# Mutating a minibinder at the CPFC motif of a glutaredoxin

A phenylalanine, set beside a proline and between the two cysteines of a CPFC motif, marked the site studied here. The target was a glutaredoxin from a Candidatus Woesearchaeota archaeon, and the binder was a 74-residue miniprotein. All structures were modelled, so every effect on binding should be read as a prediction.

Target sequence: MVHNITLYQFEDCPFCAKVRAKLEELNLEYEKVNVSRDREDETRVVLREKSNVSTVPVIDIDGEFIGDSDPIIQKLESMG

Starting binder: SSGPMKSPEDLIEYLEAAAKYVFKDNPEEREKVKKLIKKVKKNKDKAKKALKKVDFDQSAKEVVKIVEKVLNAQ

Structure prediction before any mutation:
Amino acid sequence: MVHNITLYQFEDCPFCAKVRAKLEELNLEYEKVNVSRDREDETRVVLREKSNVSTVPVIDIDGEFIGDSDPIIQKLESMG
Amino acid sequence: SSGPMKSPEDLIEYLEAAAKYVFKDNPEEREKVKKLIKKVKKNKDKAKKALKKVDFDQSAKEVVKIVEKVLNAQ
């Protein structure tokens, strides 16, 4: 089963790095999108609307937006 | 975890992730972070003070600087 996964993140964010490590552990392919640190940036606003969190990481798995590293990791583990 | 860190335990989790994933190839920074984790565990009142100044969107390096400053203050 192939999933369409996009991770919205910062490279130097520990929780983003934790999610990246989990994706790699599970051999899941994904796109990595670095977002603005300005929370009023258009992408940040859309991510907040779709995920209900204001921070990164936010993951898009087949159109489902999930924020916070712990729920993201739980979702990823359920897919393996 | 999201937004401002709410507990000393959230800060410990952040610092542990930073040491493991962000500073894995930087032994000096990794050791500094390990020492800070010990201080956070021993002084929850100063940890709560540091929590008011950090959030999860900051870089690990900035969070470490802020925590270090607060924990080393008198």

In the starting model, binder helix 1 lay across target P14 and F15, while binder D55 and D57 reached from a loop toward the target's arginines. Each round mutated the running best and was compared with it. Mutation names always refer to the binder.

## The rim of the site

Round 1 introduced Q58R, and computed binding stayed about the same. The loop glutamine had only grazed target R37, as did the arginine that replaced it. Binder E13 lost its salt bridge to target K18, and binder D57 its packing against target R39. The starting design remained the running best.

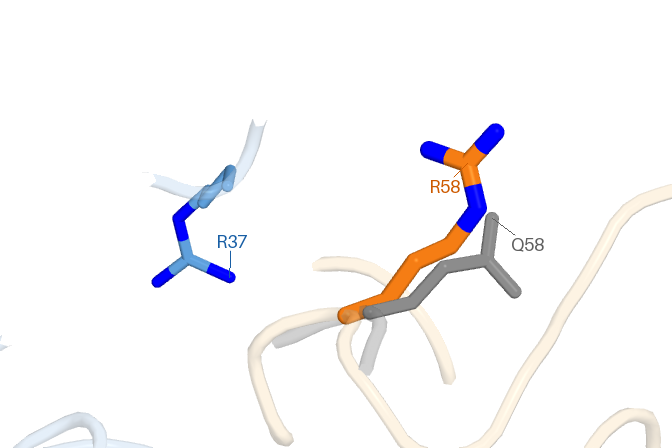
Q58R beside target R37, with the old side chain in gray, the new one in orange and target residues in blue. Each close-up shows one of several predicted models, with close polar atoms joined by dashes; the text goes by what most predictions agree on, which may be fewer bonds.

S2A+E13R, in round 2, also left the modelled interface essentially unchanged and was not kept. Near the binder's N-terminus, a backbone hydrogen bond to target D68 faded to a slight contact. On helix 1, E13 had rested against target F15 and paired with K18, but it also lay near the like-charged D70. Arginine gave up both the attraction and the repulsion, which may have offset each other, and only brushed F15.

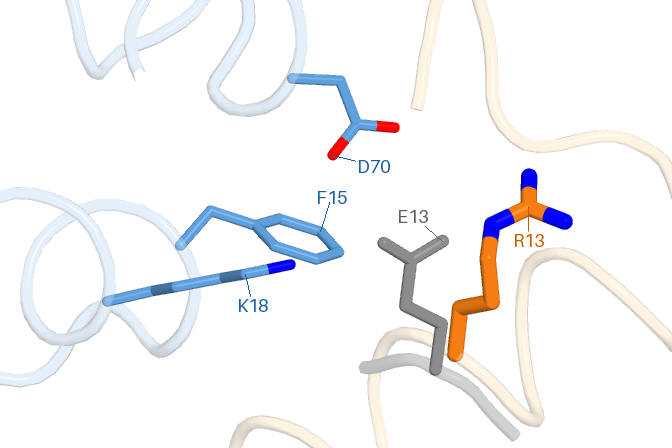
E13R with target F15, K18 and D70.

With Q58G+A60H in round 3, computed binding went down. Binder G58 formed a backbone hydrogen bond to target R37. On helix 4, H60 kept the alanine's contact with target P14 and added a hydrogen bond to the backbone of D12. However, binder D55 lost its salt bridge to target R39, possibly a greater cost than the new bonds repaid. The pair was dropped.

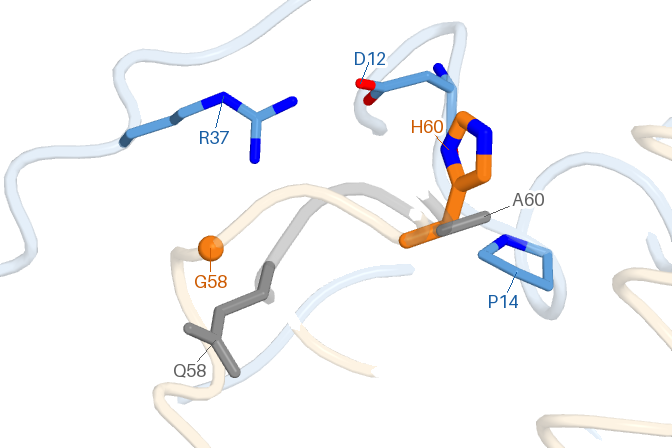
A60H+Q58G with target D12, P14 and R37.

## Helix 1 and the surface around target P14 and F15

Round 4 combined Y14A+F56Y, and the modelled interface improved. Binder Y14 had covered target P14 and F15, whereas alanine touched only F15. In the loop, F56 had made no lasting contact, but tyrosine settled against target F15 and T55. Binder D57 gained packing against target V56 while losing it against R39, and binder V22 left target P14. Removing bulk from the helix may have let the loop's ring reach F15, although neither mutation was tested alone. This design became the running best.

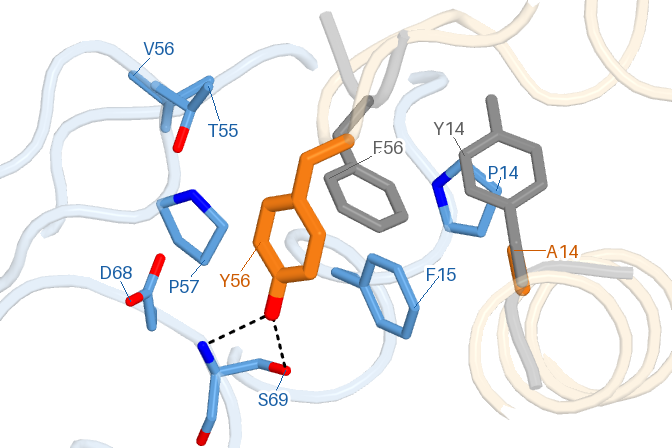
F56Y+Y14A with target P14, F15, T55, V56, P57, D68 and S69.

A14F+A17Y followed in round 5 and was expected to hurt binding badly. Both rings found partners: binder F14 met target P14 and F15, and Y17 extended the alanine's P14 contact to F15 and K18. Yet binder D57 came away from target V56, and binder S59 from target D12. Bulk on this helix face may have levered the loop off the target. Both alanines were retained.

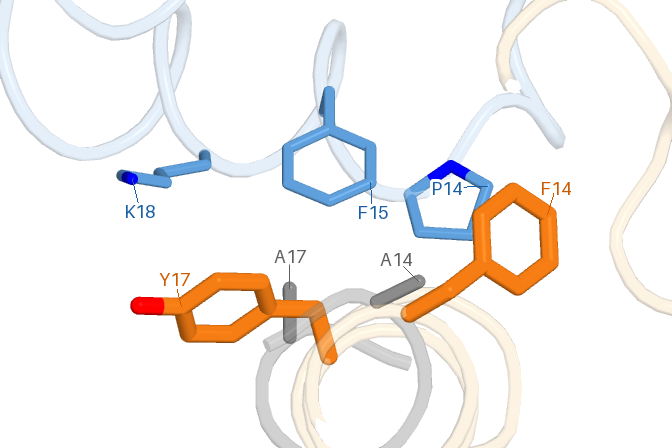
A17Y+A14F with target P14, F15 and K18.

Computed binding fell steeply with Y21V+D55E in round 6. Binder Y21 had spanned A17, K18 and A21 of the target helix, but the shorter valine reached only A17. The glutamate at position 55 preserved the salt bridge to target R39. Helix 1 also lost contacts with target P14 and F15, and binder D57 lost its hydrogen bond to the backbone of target V56. Reduced coverage at position 21 was a plausible cause, though the longer acid could have contributed. Neither was kept.

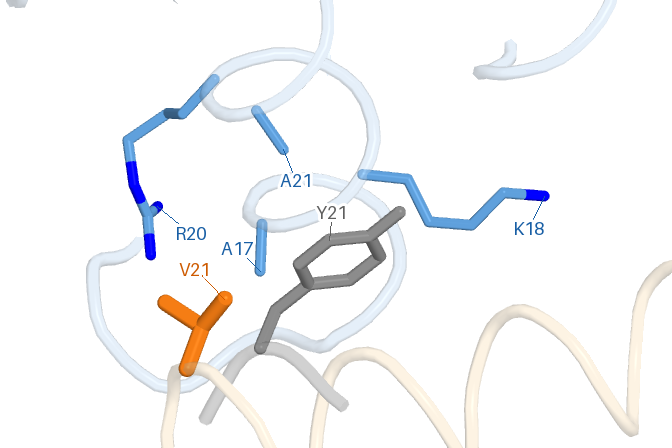
Y21V with target A17, K18, R20 and A21.

Round 7 tested V22T alone, and the modelled interface deteriorated sharply. The helix 1 valine had leaned against target D12, while threonine merely skimmed target P14 and A17. Contacts from binder A18 to target P14 and from binder D57 to target V56 also disappeared. Because the two side chains are similar in size, the result suggested that a polar group was poorly tolerated here. Valine stayed.

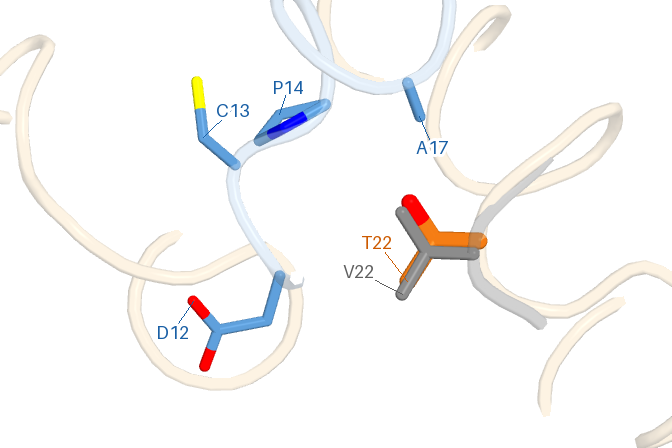
V22T with target D12, C13, P14 and A17.

S2A+V22E, in round 8, was likewise expected to hurt severely and was discarded. Binder S2 had been touching target V53 and S54, but the mutant could not be placed reliably, so its contacts were unknown. An acid beside target D12 would invite repulsion, and a cost at position 22 would agree with the threonine result. A contribution from S2A could not be excluded.

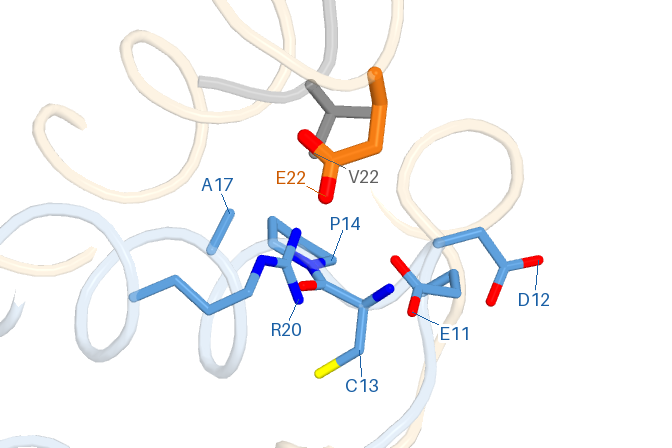
V22E with target E11, D12, C13, P14, A17 and R20.

In round 9, D10L+Y56F brought computed binding down. Leucine on helix 1 made firmer contact with target F15 than the aspartate had. Binder F56 still met F15 but, lacking the hydroxyl, no longer touched target T55. This hinted that the tyrosine's polar tip was useful, although the accompanying mutation prevented a firm assignment. The round 4 design remained the running best.

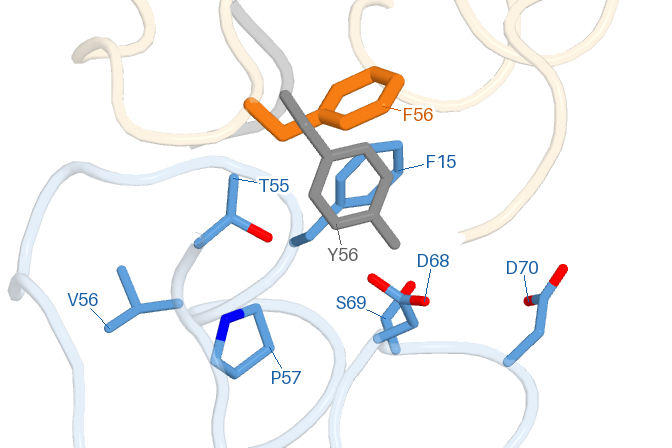
Y56F with target F15, T55, V56, P57 and D68–D70.

## The loop facing the target's arginines, and the flanks of helix 1

The modelled interface deteriorated drastically when round 10 introduced D57R. Binder D57 had nestled among target F10, T55 and V56, with salt bridges to R39 and R44 and a hydrogen bond to the V56 backbone. The arginine variant had no dependable binding position and was set aside. A long, positive side chain was probably both crowded and repelled in this basic pocket.

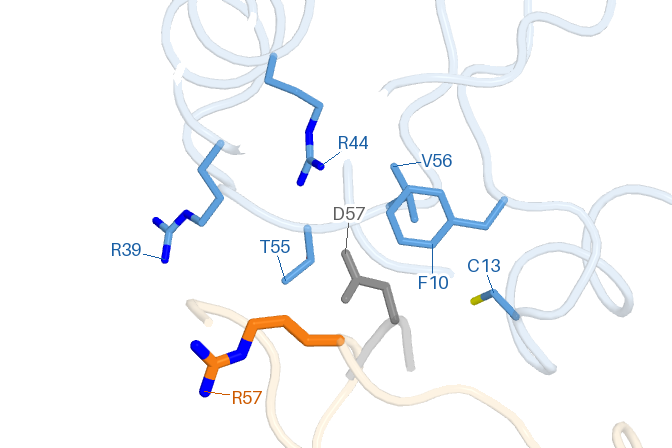
D57R with target F10, C13, R39, R44, T55 and V56.

Round 11 paired M5F+Y21Q, which was expected to hurt. The binder shifted on the target, and its F5 lay against target D70 and P71, where methionine had only brushed F15. Binder Q21 kept contact with target A17 and hydrogen-bonded to R20, but gave up K18 and A21. Helix 1 also lost some of its hold on target P14 and F15. As with valine, the broad face of the tyrosine may have been missed, though M5F could also have driven the shift. The pair was not adopted.

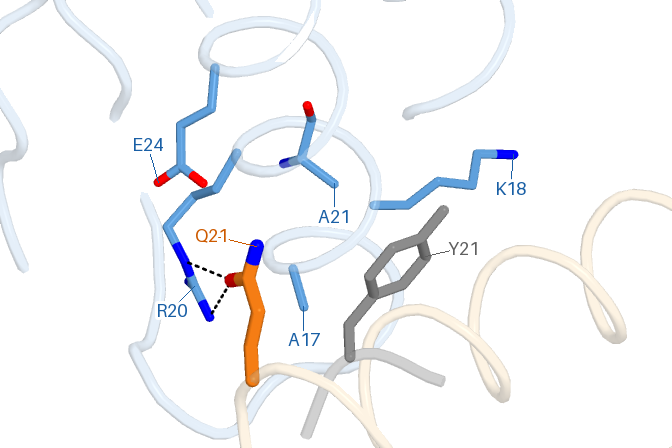
Y21Q with target A17, K18, R20, A21 and E24.

Computed binding went up with Q58S in round 12. Both glutamine and serine made only glancing contact with target D12, C13, P14 and R37, so the contacts did not explain the gain. Serine may have suited the conformation of the binder's loop. It was carried into the new running best.

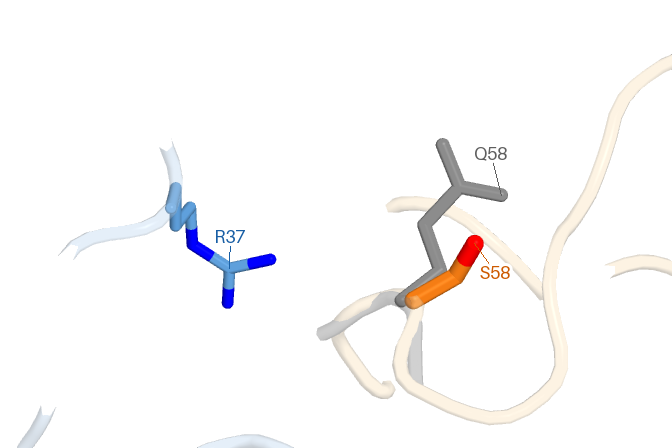
Q58S beside target R37.

Round 13 added P4K+E13A, and the modelled interface improved. Binder position 4 had no persistent target contact before or after. Binder A13 kept the packing against target F15 without placing an acid near D70, and binder S2 gained a backbone hydrogen bond to target R39. In this background E13 no longer had its K18 salt bridge, so removing the charge may have relieved repulsion at little cost. The two effects were not separated, and both mutations entered the running best.

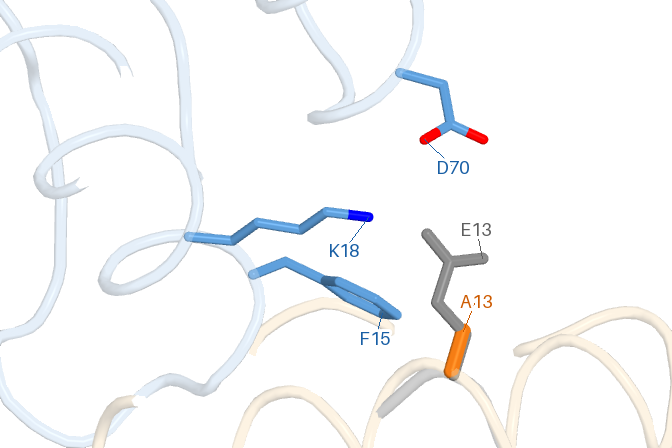
E13A with target F15, K18 and D70.

D57N, in round 14, sent computed binding far down and was rejected. Asparagine kept the hydrogen bonds to target R37 and V56, along with the packing against F10 and T55, but it could not form the salt bridges to R39 and R44. Binder D55 also lost target R39, and binder Y56 lost target T55. Since the side chain's shape had hardly changed, the negative charge appeared to be what mattered.

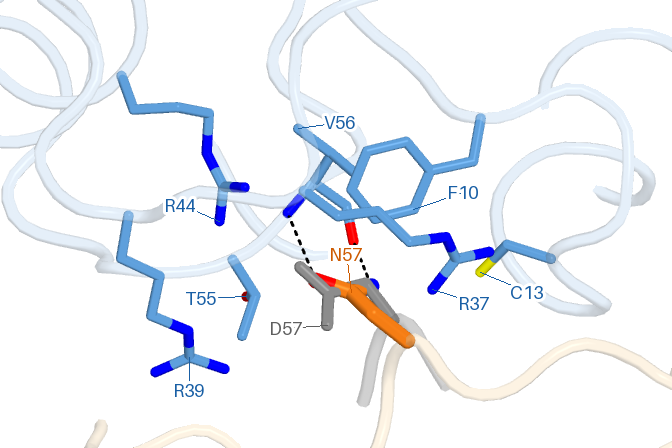
D57N with target F10, C13, R37, R39, R44, T55 and V56.

For round 15, A18L+Y21R was expected to hurt greatly. Binder A18 had sat against target P14, and binder Y21 along the target helix, but no trustworthy arrangement emerged for the mutant. Leucine may have crowded the proline, or arginine may have been a poor substitute for the ring beside the positive target K18. The running best was unchanged.

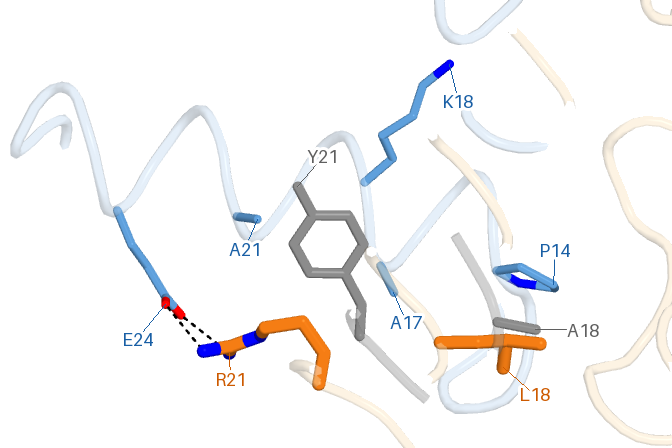
Y21R+A18L with target P14, A17, K18, A21 and E24.

Round 16 introduced D57G, and the modelled interface deteriorated. Without a side chain, the position lost both salt bridges and kept only faint contact with the pocket, while binder Y56 parted from target T55. This again pointed to the carboxylate, and aspartate was kept. The contacts did not explain why glycine cost less than asparagine.

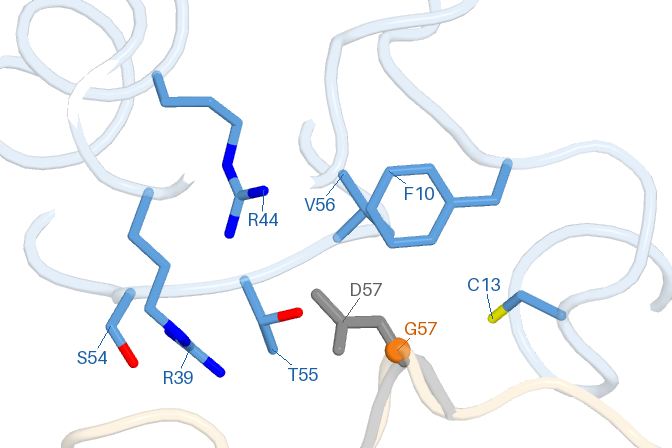
D57G with target F10, C13, R39, R44, S54, T55 and V56.

## The interface as a whole

The best design came from round 13 and carried P4K+E13A+Y14A+F56Y+Q58S. Its interface was modelled with confidence, and its computed binding was far above that of the starting design.

Final binder: SSGKMKSPEDLIAALEAAAKYVFKDNPEEREKVKKLIKKVKKNKDKAKKALKKVDYDSSAKEVVKIVEKVLNAQ

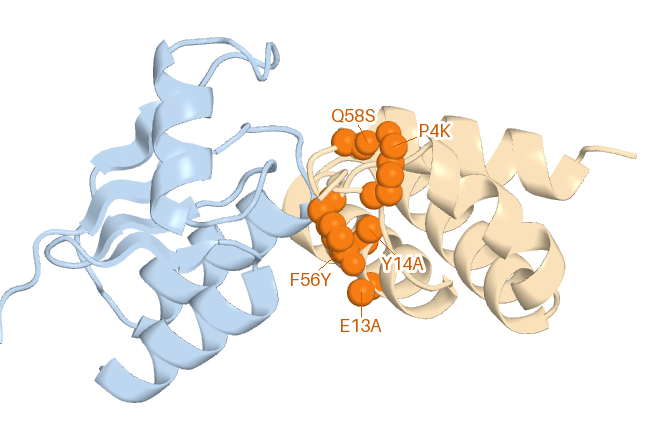
The whole final complex, with the target in pale blue, the binder in pale orange and side chains that differ from the start as orange spheres.

The predictions favored an aspartate at binder position 57, paired with target R39 and R44 and supported by binder D55. Over target P14 and F15, they favored a flat helix face of alanines at binder positions 13, 14, 17 and 18, with tyrosine at 56 reaching target F15 and T55. They also favored tyrosine at binder position 21 along the target helix, nonpolar valine at 22 and serine at 58. The evidence for positions 22, 57 and 58 included single mutations, whereas the rest depended on paired changes or modelled contacts.

The changes to avoid, by these predictions, were removing or reversing the charge at 57, making 22 polar, replacing the ring at 21, and adding bulk to the helix face over target P14. New contacts at the rim were no guarantee of improvement when the central ones loosened.